# Reading the interface between a minibinder and EspC

The target is the excreted virulence factor EspC (type VII ESX diderm) from Streptoalloteichus.

Target sequence: MSGFDVVISALSSAGDAATRAGEQARVVDLAAVLREVTEALPGTRSADTAGKLADFWQTRIKDWSGASAAFGHDLKESARLYADNERAAEHGFSPDPGR

Starting binder sequence: GKKEELEAAIEKVELRIEKNKAQIAVFAEDFEDLKKLAKADAEGSEDKKKIVENILEKLVDPFLKVFGPFIDELEKIKKRLEEAMKKS

Backbone model:
């Protein structure tokens, strides 16, 4: 496998992994589990803390999922650009592939 | 050119690794803080202790099962990109 094929494969794999991680993060419901503390230990400091953590982690996981998806798309775009540049170089195309 | 673009990609992957590790560290601190408070609040009741331990176990597995393998995969990918840069 050439050096450019390794780069293209690595970038595409990273993009796929980031997309999968973002999708998997969306099904994690830590907030539901944290709110079980409120039901088990009502009126306590731990119940109050669990409620605040539920709100905090619900938002953070959502943001993390979106950031992972955006990162994945960036890497897949990079892989496409590397592949296009390699094809142009092999066929004697200009280094500036303007339209 | 191409070497600078590869270096930028390696930096992006490394930054993502660092961000994910930082997120796991924040979760670990929040988990430990809640664990201490919940165990203290359940003190004196064996039934509440069992419920708390079950809840705490439910918090860890889903989080780590998503983000641990992602970090591991990104570390492998960073290594592959670094090797490609050495040969270019």
């Amino acid at each position: 496998m050439s050096g450019f094929d390794v780069v293209i494969s690595a970038l595409s794999s990273a993009g796929d992994a980031a997309t999968r991680a973002g999708e998997q993060a969306r099904v994690v419901d830590l907030a539901a589990v944290l709110r079980e503390v409120t039901e088990a230990l009502p009126g306590t400091r731990s119940a109050d803390t669990a409620g605040k953590l539920a709100d905090f982690w619900q938002t953070r996981i959502k943001d993390w999922s979106g950031a992972s998806a955006a990162f994945g798309h960036d890497l897949k775009e990079s892989a496409r650009l590397y592949a296009d540049n390699e094809r142009a170089a092999e066929h004697g195309f200009s280094p500036d592939p303007g339209r | 050119g191409k070497k600078e673009e590869l270096e930028a990609a390696i930096e992006k992957v490394e930054l993502r690794i660092e961000k994910n590790k930082a997120q796991i560290a924040v979760f670990a601190e929040d988990f430990e803080d809640l664990k201490k408070l919940a165990k203290a609040d359940a003190e004196g009741s064996e039934d509440k202790k069992k419920i708390v331990e079950n809840i705490l176990e439910k918090l860890v597995d889903p989080f780590l099962k998503v983000f641990g393998p992602f970090i591991d995969e990104l570390e492998k990918i960073k290594k592959r990109l670094e090797e490609a840069m050495k040969k270019s």

All structures and binding outcomes described here are computed predictions, not measurements.

## Around target Trp64

The first step changes binder Gln23 to Glu, in helix 1. Relative to the starting design, the predicted association with the target is about the same. Gln23 rests against target Trp64, and the glutamate keeps that contact while forming a salt bridge with target Arg60. The new charge pair may only repay the cost of taking both groups partly out of water. Gln23 stays.

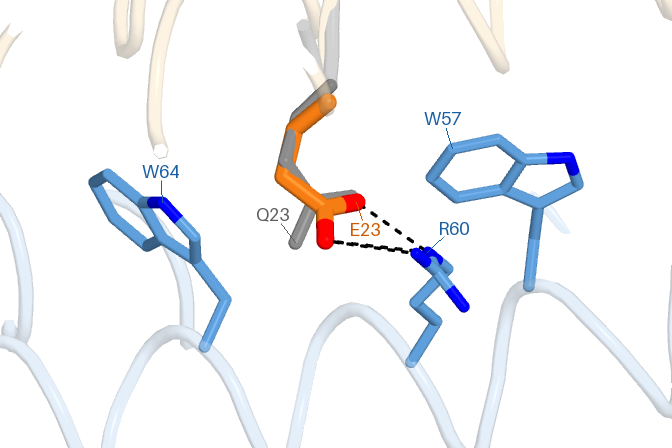
Gln23 to Glu, with the old side chain in gray, the new one in orange, and target Trp57, Arg60 and Trp64 in blue. These views use one predicted model apiece and draw its polar contacts as dashes; the text follows the consensus of the predictions, so the two can differ.

The next step pairs Arg16 to Leu in helix 1 with Phe67 to Asn in helix 2. The modelled interface is plausibly less stable. Leu16 still meets target Phe71, as the arginine does. Phe67 lies against target Ala25 and Trp64, whereas Asn67 reaches only the tryptophan. A small polar amide is probably a poor substitute for a ring on this nonpolar surface, although the effects of the two replacements cannot be separated. Neither is kept.

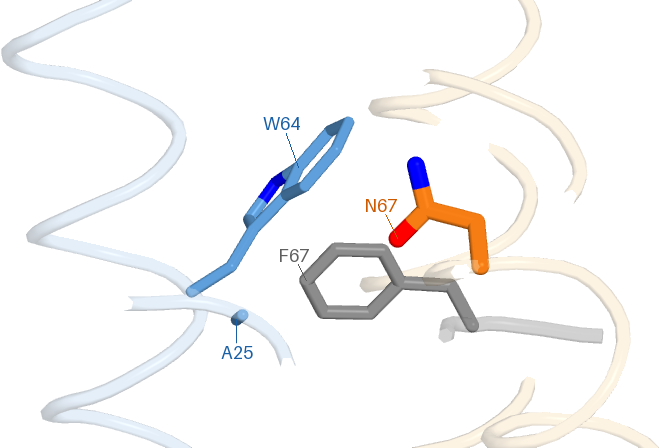
Phe67 to Asn, beside target Ala25 and Trp64.

Glu5 to Leu in helix 1 comes together with Phe70 to Arg in helix 2. Predicted binding strength seems level with the best design so far. Glu5 only grazes target Tyr82 and Asn85, while Leu5 settles against target Leu81 and Tyr82. Arg70 keeps target Ala21 and reaches Trp64, but gives up the ring's contacts with target Ala17 and Ala18. Gains and losses may cancel, and the starting design stands.

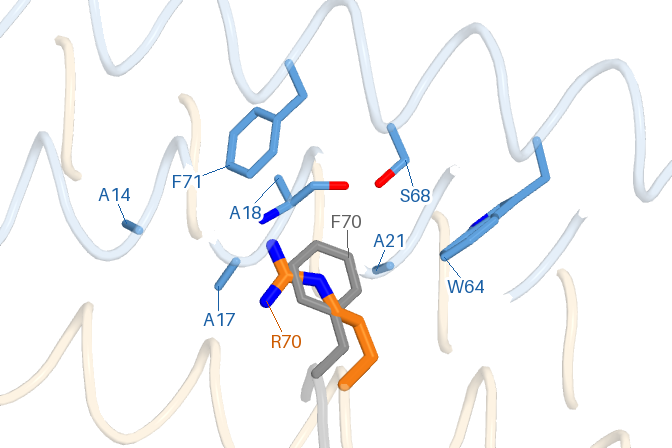
Phe70 to Arg, among target residues including Ala17, Ala18, Ala21 and Trp64.

## Near the binder's termini

In the binder's N-terminal loop, the next replacement is Lys2 to Gly. The computed binding verdict is favorable. The lysine hardly engages target Tyr82 and Glu86, whereas the glycine makes a backbone hydrogen bond to Glu86. Nearby, binder Glu5 gains target Leu81, binder Leu6 gains target Tyr82, and binder Lys12 hydrogen bonds to target Ser78. My reading is that a small, flexible residue lets the start of helix 1 seat more closely. Gly2 is carried forward.

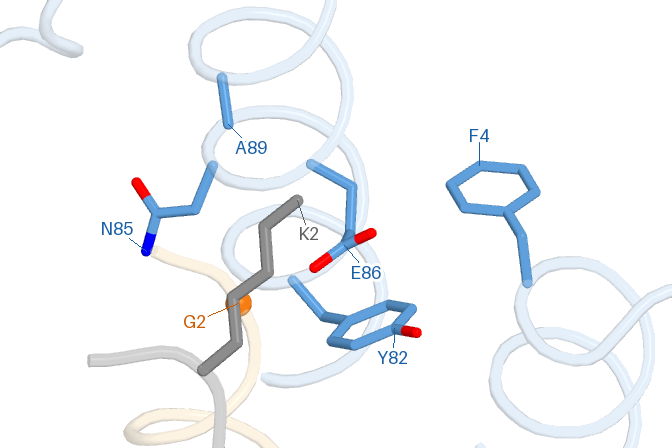
Lys2 to Gly, with target Phe4, Tyr82, Asn85, Glu86 and Ala89.

In this binder, Leu6 to Val together with Val13 to Ile, both in helix 1, is predicted to leave binding about the same. The shorter side chain at position 6 still touches target Val7 and Tyr82. Ile13 keeps target Leu75 and adds Phe71, while the hydrogen bond from binder Lys12 to target Ser78 disappears. These modest aliphatic exchanges seem tolerated as a pair, but they are not adopted.

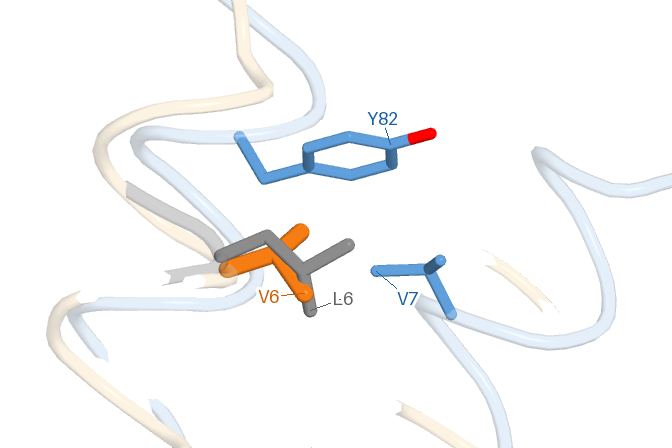
Leu6 to Val, beside target Val7 and Tyr82.

Toward the end of helix 2, the next step changes Arg80 to Asp. Relative to the best design so far, the modelled association is essentially unaltered. Arg80 hydrogen bonds to target Ser9 and lies against Ala10, while the aspartate only brushes target Val6 and Ala10. Since both the charge reversal and the lost contacts are tolerated, the arginine probably contributes little. The design keeps Arg80.

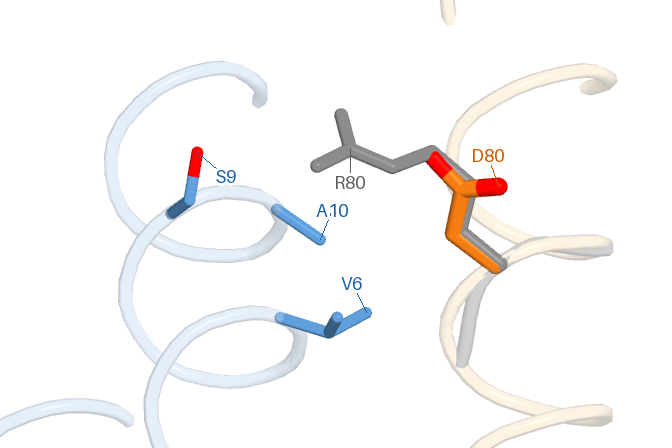
Arg80 to Asp, near target Val6, Ser9 and Ala10.

Val13 to Trp and Arg80 to Trp then place an indole on each helix. The predicted interface is much less stable. Position 13 trades target Leu75 for Phe71, and position 80 moves from target Ser9 and Ala10 to Ser13 and Ala14. Binder Gly2 loses its hydrogen bond, and binder Glu5 comes away from target Leu81 and Tyr82. This suggests that the added bulk shifts the binder on the target, though either ring could be responsible. Both are discarded.

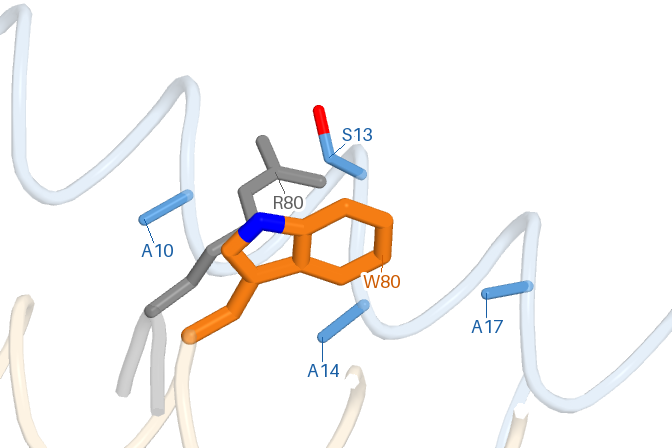
Arg80 to Trp, with the old binder laid onto the new pose, beside target Ala10, Ser13, Ala14 and Ala17.

## The middle of helix 2

Phe63 to Leu and Val66 to Leu alter neighboring turns of helix 2. Computed binding strength seems higher than for the best design so far. Leu63 retains target Leu30 and Trp57 but lets go of Trp64. Position 66, previously against target Ala21 and Gln24, now touches Gln24, Ala25 and Trp64. The longer side chain at 66 thus appears to take over the tryptophan contact from 63, perhaps distributing nonpolar bulk more comfortably. The credit belongs to the pair, and both are carried forward.

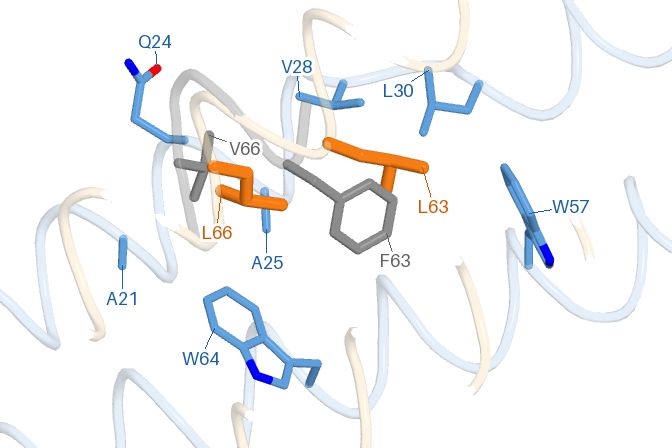
Phe63 to Leu and Val66 to Leu, with target residues including Gln24, Ala25, Leu30, Trp57 and Trp64.

Phe70 to Arg is now tried alone. The predicted binding verdict is unfavorable. In this background the ring covers target Ala17, Ala18, Ala21 and Trp64, and arginine retains only Ala21 and Trp64. Binder Leu66 also loses target Gln24, and binder Ile77 loses target Ser13. Alanines leave a low, nonpolar stretch on a helix, which a broad ring probably fills better than a flexible chain with a charged tip. Phe70 stays.

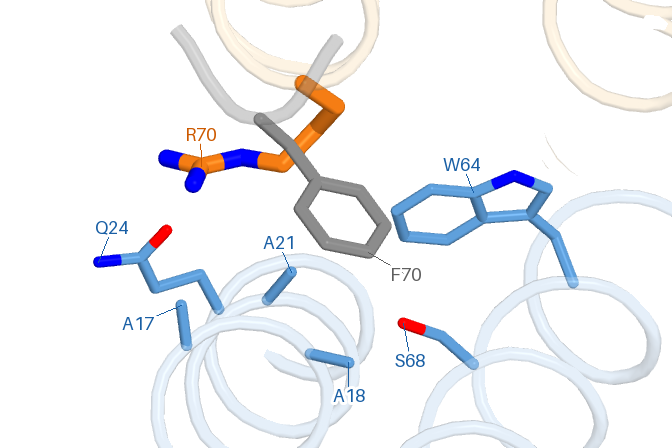
Phe70 to Arg, with target Ala17, Ala18, Ala21, Gln24, Trp64 and Ser68.

The combination of Glu5 to Leu and Phe70 to Arg returns on the best design so far. The modelled interface is much less stable. Glu5 already touches target Leu81 and Tyr82, so leucine adds only Asn85, while Arg70 is left with just target Ala21. The same pair is neutral in the starting design. Perhaps leucine has less to offer once helix 1 is seated, or Phe70 matters more beside the new leucines. Either way, tolerance depends on the background, and the pair is dropped.

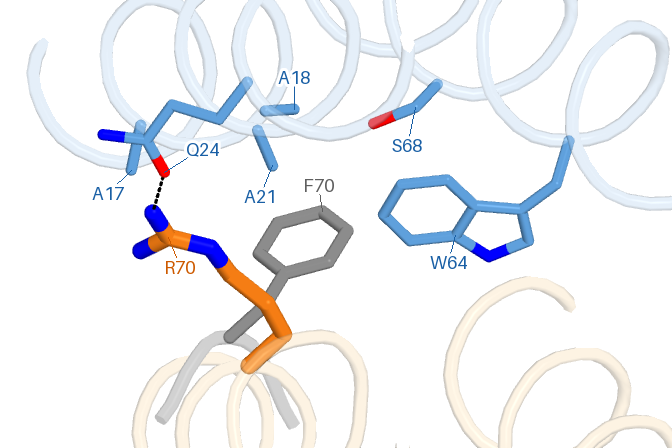
Phe70 to Arg in the paired replacement, with target Ala17, Ala18, Ala21, Gln24, Trp64 and Ser68.

## Beside target Tyr82, Phe71 and Ser46

In this binder, Leu6 to Trp with Val13 to Met is predicted to reduce binding sharply. Trp6 keeps the leucine's partners, target Val7 and Tyr82, and adds Phe4. Met13 only skims target Ala14, Phe71 and Leu75, where valine sits steadily on Leu75. Along helix 1, binder Glu5, Gln23 and Val26 lose target Leu81, Trp64 and Phe56, respectively. One or both larger side chains may disturb the lie of the helix, and neither is retained.

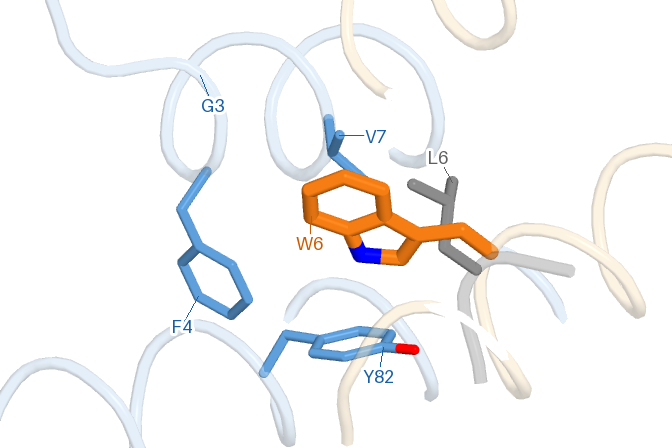
Leu6 to Trp, beside target Gly3, Phe4, Val7 and Tyr82.

The next step changes Leu74 to Ala, in helix 2. Relative to the best design so far, the predicted association is greatly weakened. Leu74 rests on target Phe71, while alanine finds no lasting partner on the target. Binder Phe70, a turn away, also loses target Ala17. The leucine probably both fills nonpolar space and supports its neighbors, which would make it more important than its direct contact suggests. Leu74 stays.

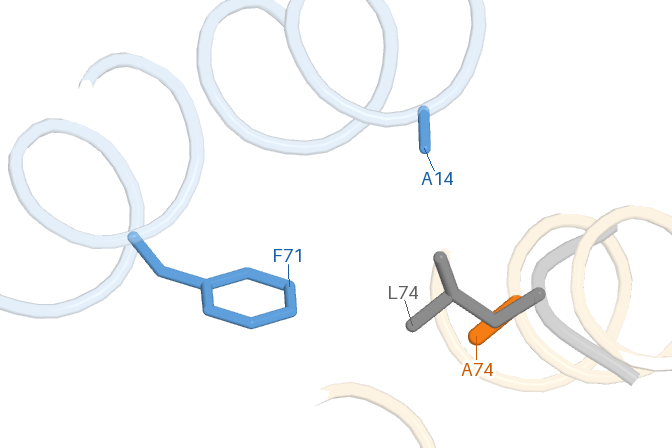
Leu74 to Ala, with target Ala14 and Phe71.

Asp41 to His, at the end of helix 1, is combined with Phe70 to Leu. The computed interface is far less stable. Asp41 hydrogen bonds to target Thr44 and to both the side chain and backbone of target Ser46, an arrangement well suited to a carboxylate at the start of a helix. Histidine keeps only the bond to the serine side chain. Leu70 holds target Ala17, Ala18 and Trp64 but loses Ala21. Either loss could matter, and both replacements are set aside.

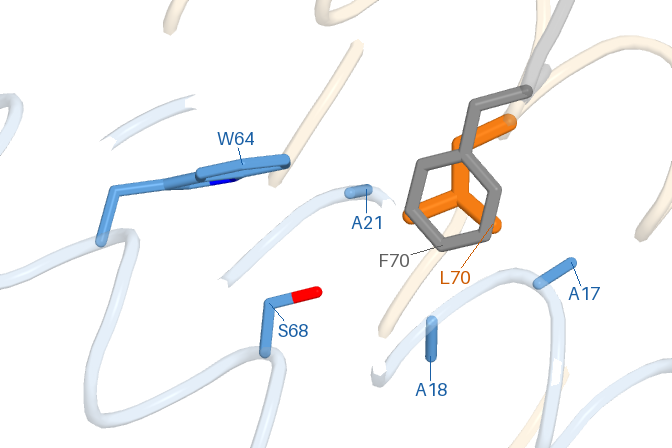
Phe70 to Leu, with target Ala17, Ala18, Ala21, Trp64 and Ser68.

## Helix 2 and the two ends of the interface

Pro62 to Gly and Ala84 to Thr both fall in helix 2. Expected binding strength seems higher than for the best design so far. Pro62 touches target Leu30, which glycine scarcely reaches. Ala84 only grazes target Gly3, Val6 and Val7, whereas threonine sits against Gly3 and Val7. Binder Leu66 also gains target Ile61, and binder Phe70 gains target Ser68. Threonine may fill a small gap, and removing proline may relax the helix, but neither effect is isolated. Both are carried forward.

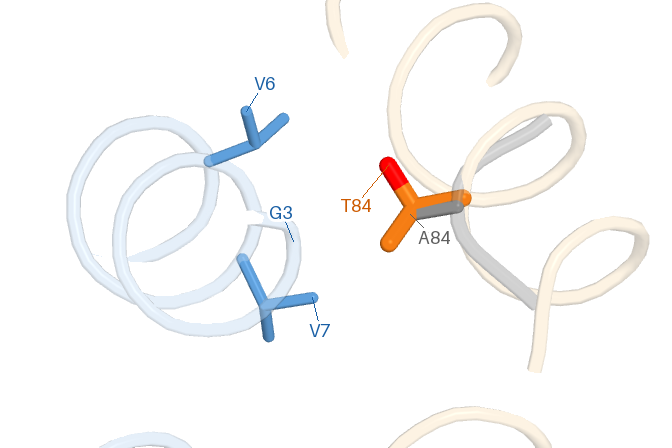
Ala84 to Thr, beside target Gly3, Val6 and Val7.

For Leu66 to Tyr, in the middle of helix 2, the modelled binding verdict is unfavorable. Tyrosine keeps the leucine's partners, target Gln24, Ala25, Ile61 and Trp64. It also reaches target Val28 and Leu30 and hydrogen bonds to the backbone of Ala25 and Val28. The contacts do not explain the result, although crowding or the cost of burying a hydroxyl could contribute. Leu66 stays.

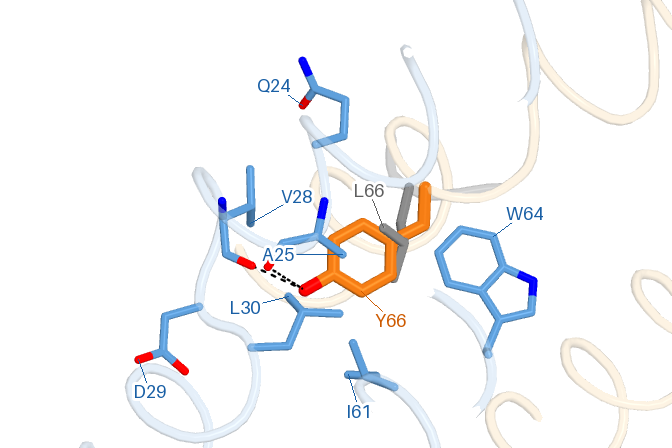
Leu66 to Tyr, among target residues including Gln24, Ala25, Val28, Leu30, Ile61 and Trp64.

Earlier in the same binder helix, Ile55 to Val is predicted to reduce binding. Isoleucine lies against target Glu36 and Val37, and valine keeps both while adding Val33. Further away, binder Arg16 loses target Ala67 and binder Phe27 loses target Arg60, but other contacts form. These exchanges give no clear cause; the missing methyl group may simply leave a looser fit. Ile55 is retained.

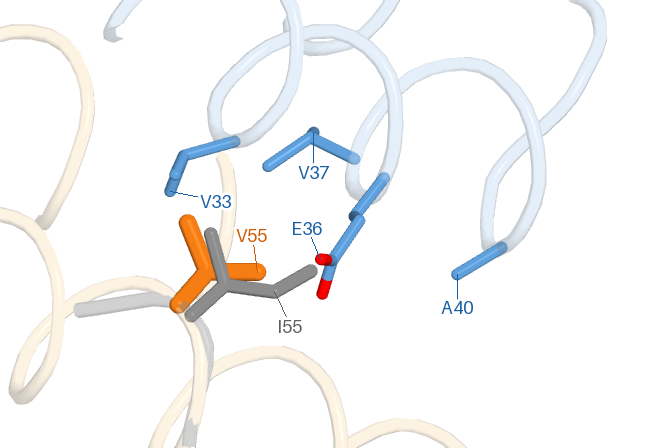
Ile55 to Val, with target Val33, Glu36, Val37 and Ala40.

Near the end of helix 1, the next replacement is Leu37 to Phe. Relative to the best design so far, the computed association is about unchanged. The ring keeps target Ser46 and Thr49 and adds Arg45. The backbones of binder residues 37 and 38 gain hydrogen bonds to target Ser46, while binder Asp41 loses its bond to target Thr44. This looks like an even trade, and Leu37 stays.

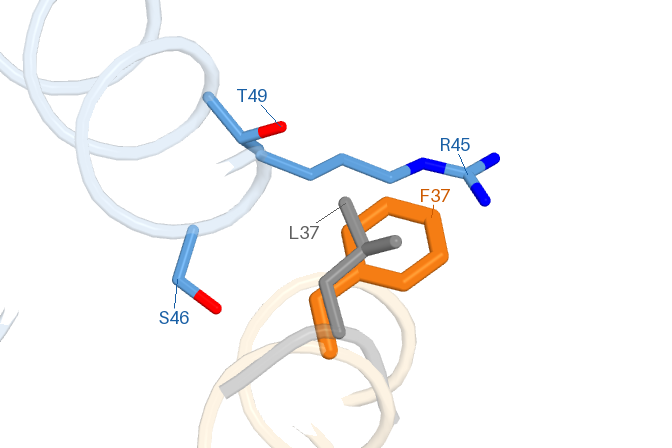
Leu37 to Phe, beside target Arg45, Ser46 and Thr49.

Gly2 to Gln, in the N-terminal loop, is paired with binder Leu81 to Val in helix 2. The predicted interface is plausibly less stable. Gln2 touches target Phe4 but lacks the backbone hydrogen bond to target Glu86, and binder Glu5 loses its bond to target Asn85. Binder Leu81 spans target Val7, Ala10 and Leu11, whereas valine reaches only Val7. Both changes could loosen this end of the complex, and neither is kept.

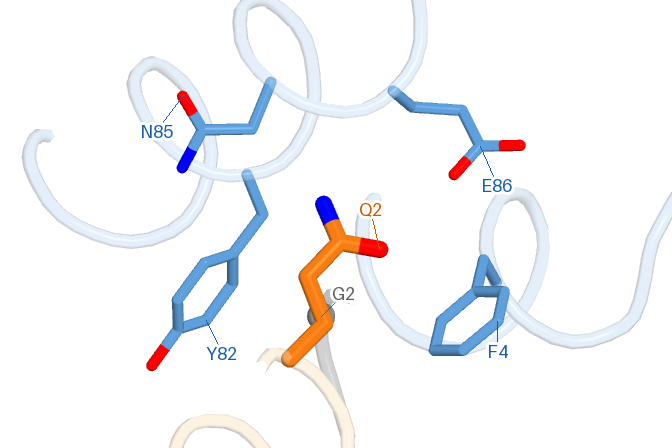
Gly2 to Gln, with target Phe4, Tyr82, Asn85 and Glu86.

## The whole interface

The best design overall carries Lys2 to Gly, Pro62 to Gly, Phe63 to Leu, Val66 to Leu and Ala84 to Thr. It is predicted to bind far better than the starting design, and its interface is modelled with confidence.

Final binder sequence: GGKEELEAAIEKVELRIEKNKAQIAVFAEDFEDLKKLAKADAEGSEDKKKIVENILEKLVDGLLKLFGPFIDELEKIKKRLEETMKKS

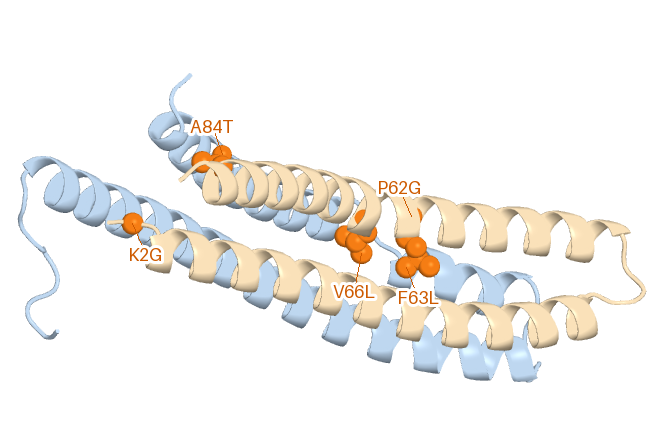
The final complex, with the target in pale blue, the binder in pale orange, and side chains that differ from the start as orange spheres.

The predictions favor a long nonpolar face on helix 2, with side chains closely matched to the available space. The clearest evidence comes from single replacements: Phe70 over the target's alanine patch and Trp64, Leu74 against target Phe71, Leu66 between target Ala25 and Trp64, and Ile55 on target Glu36 and Val37. Binder Gly62, Leu63, Phe67, Leu81 and Thr84 belong to the favored design too, but are tested only in pairs.

On the other half of the binder, the predictions favor glycine at position 2, with its backbone bonded to target Glu86. Paired replacements also point to moderate aliphatic side chains at 6 and 13, and to aspartate at 41 beside target Thr44 and Ser46. Glu23, Phe37 and Asp80 are each tolerated in the binder without predicted gain.

The models argue against trimming positions 55 or 74, putting arginine at 70 in the improved design, or putting tyrosine at 66. With less certainty, they disfavor tryptophan at 6, 13 or 80 and a small polar residue at 67. An added salt bridge or hydrogen bond does not reliably improve predicted binding to this target, so each is best judged alongside the fit of the surrounding helices.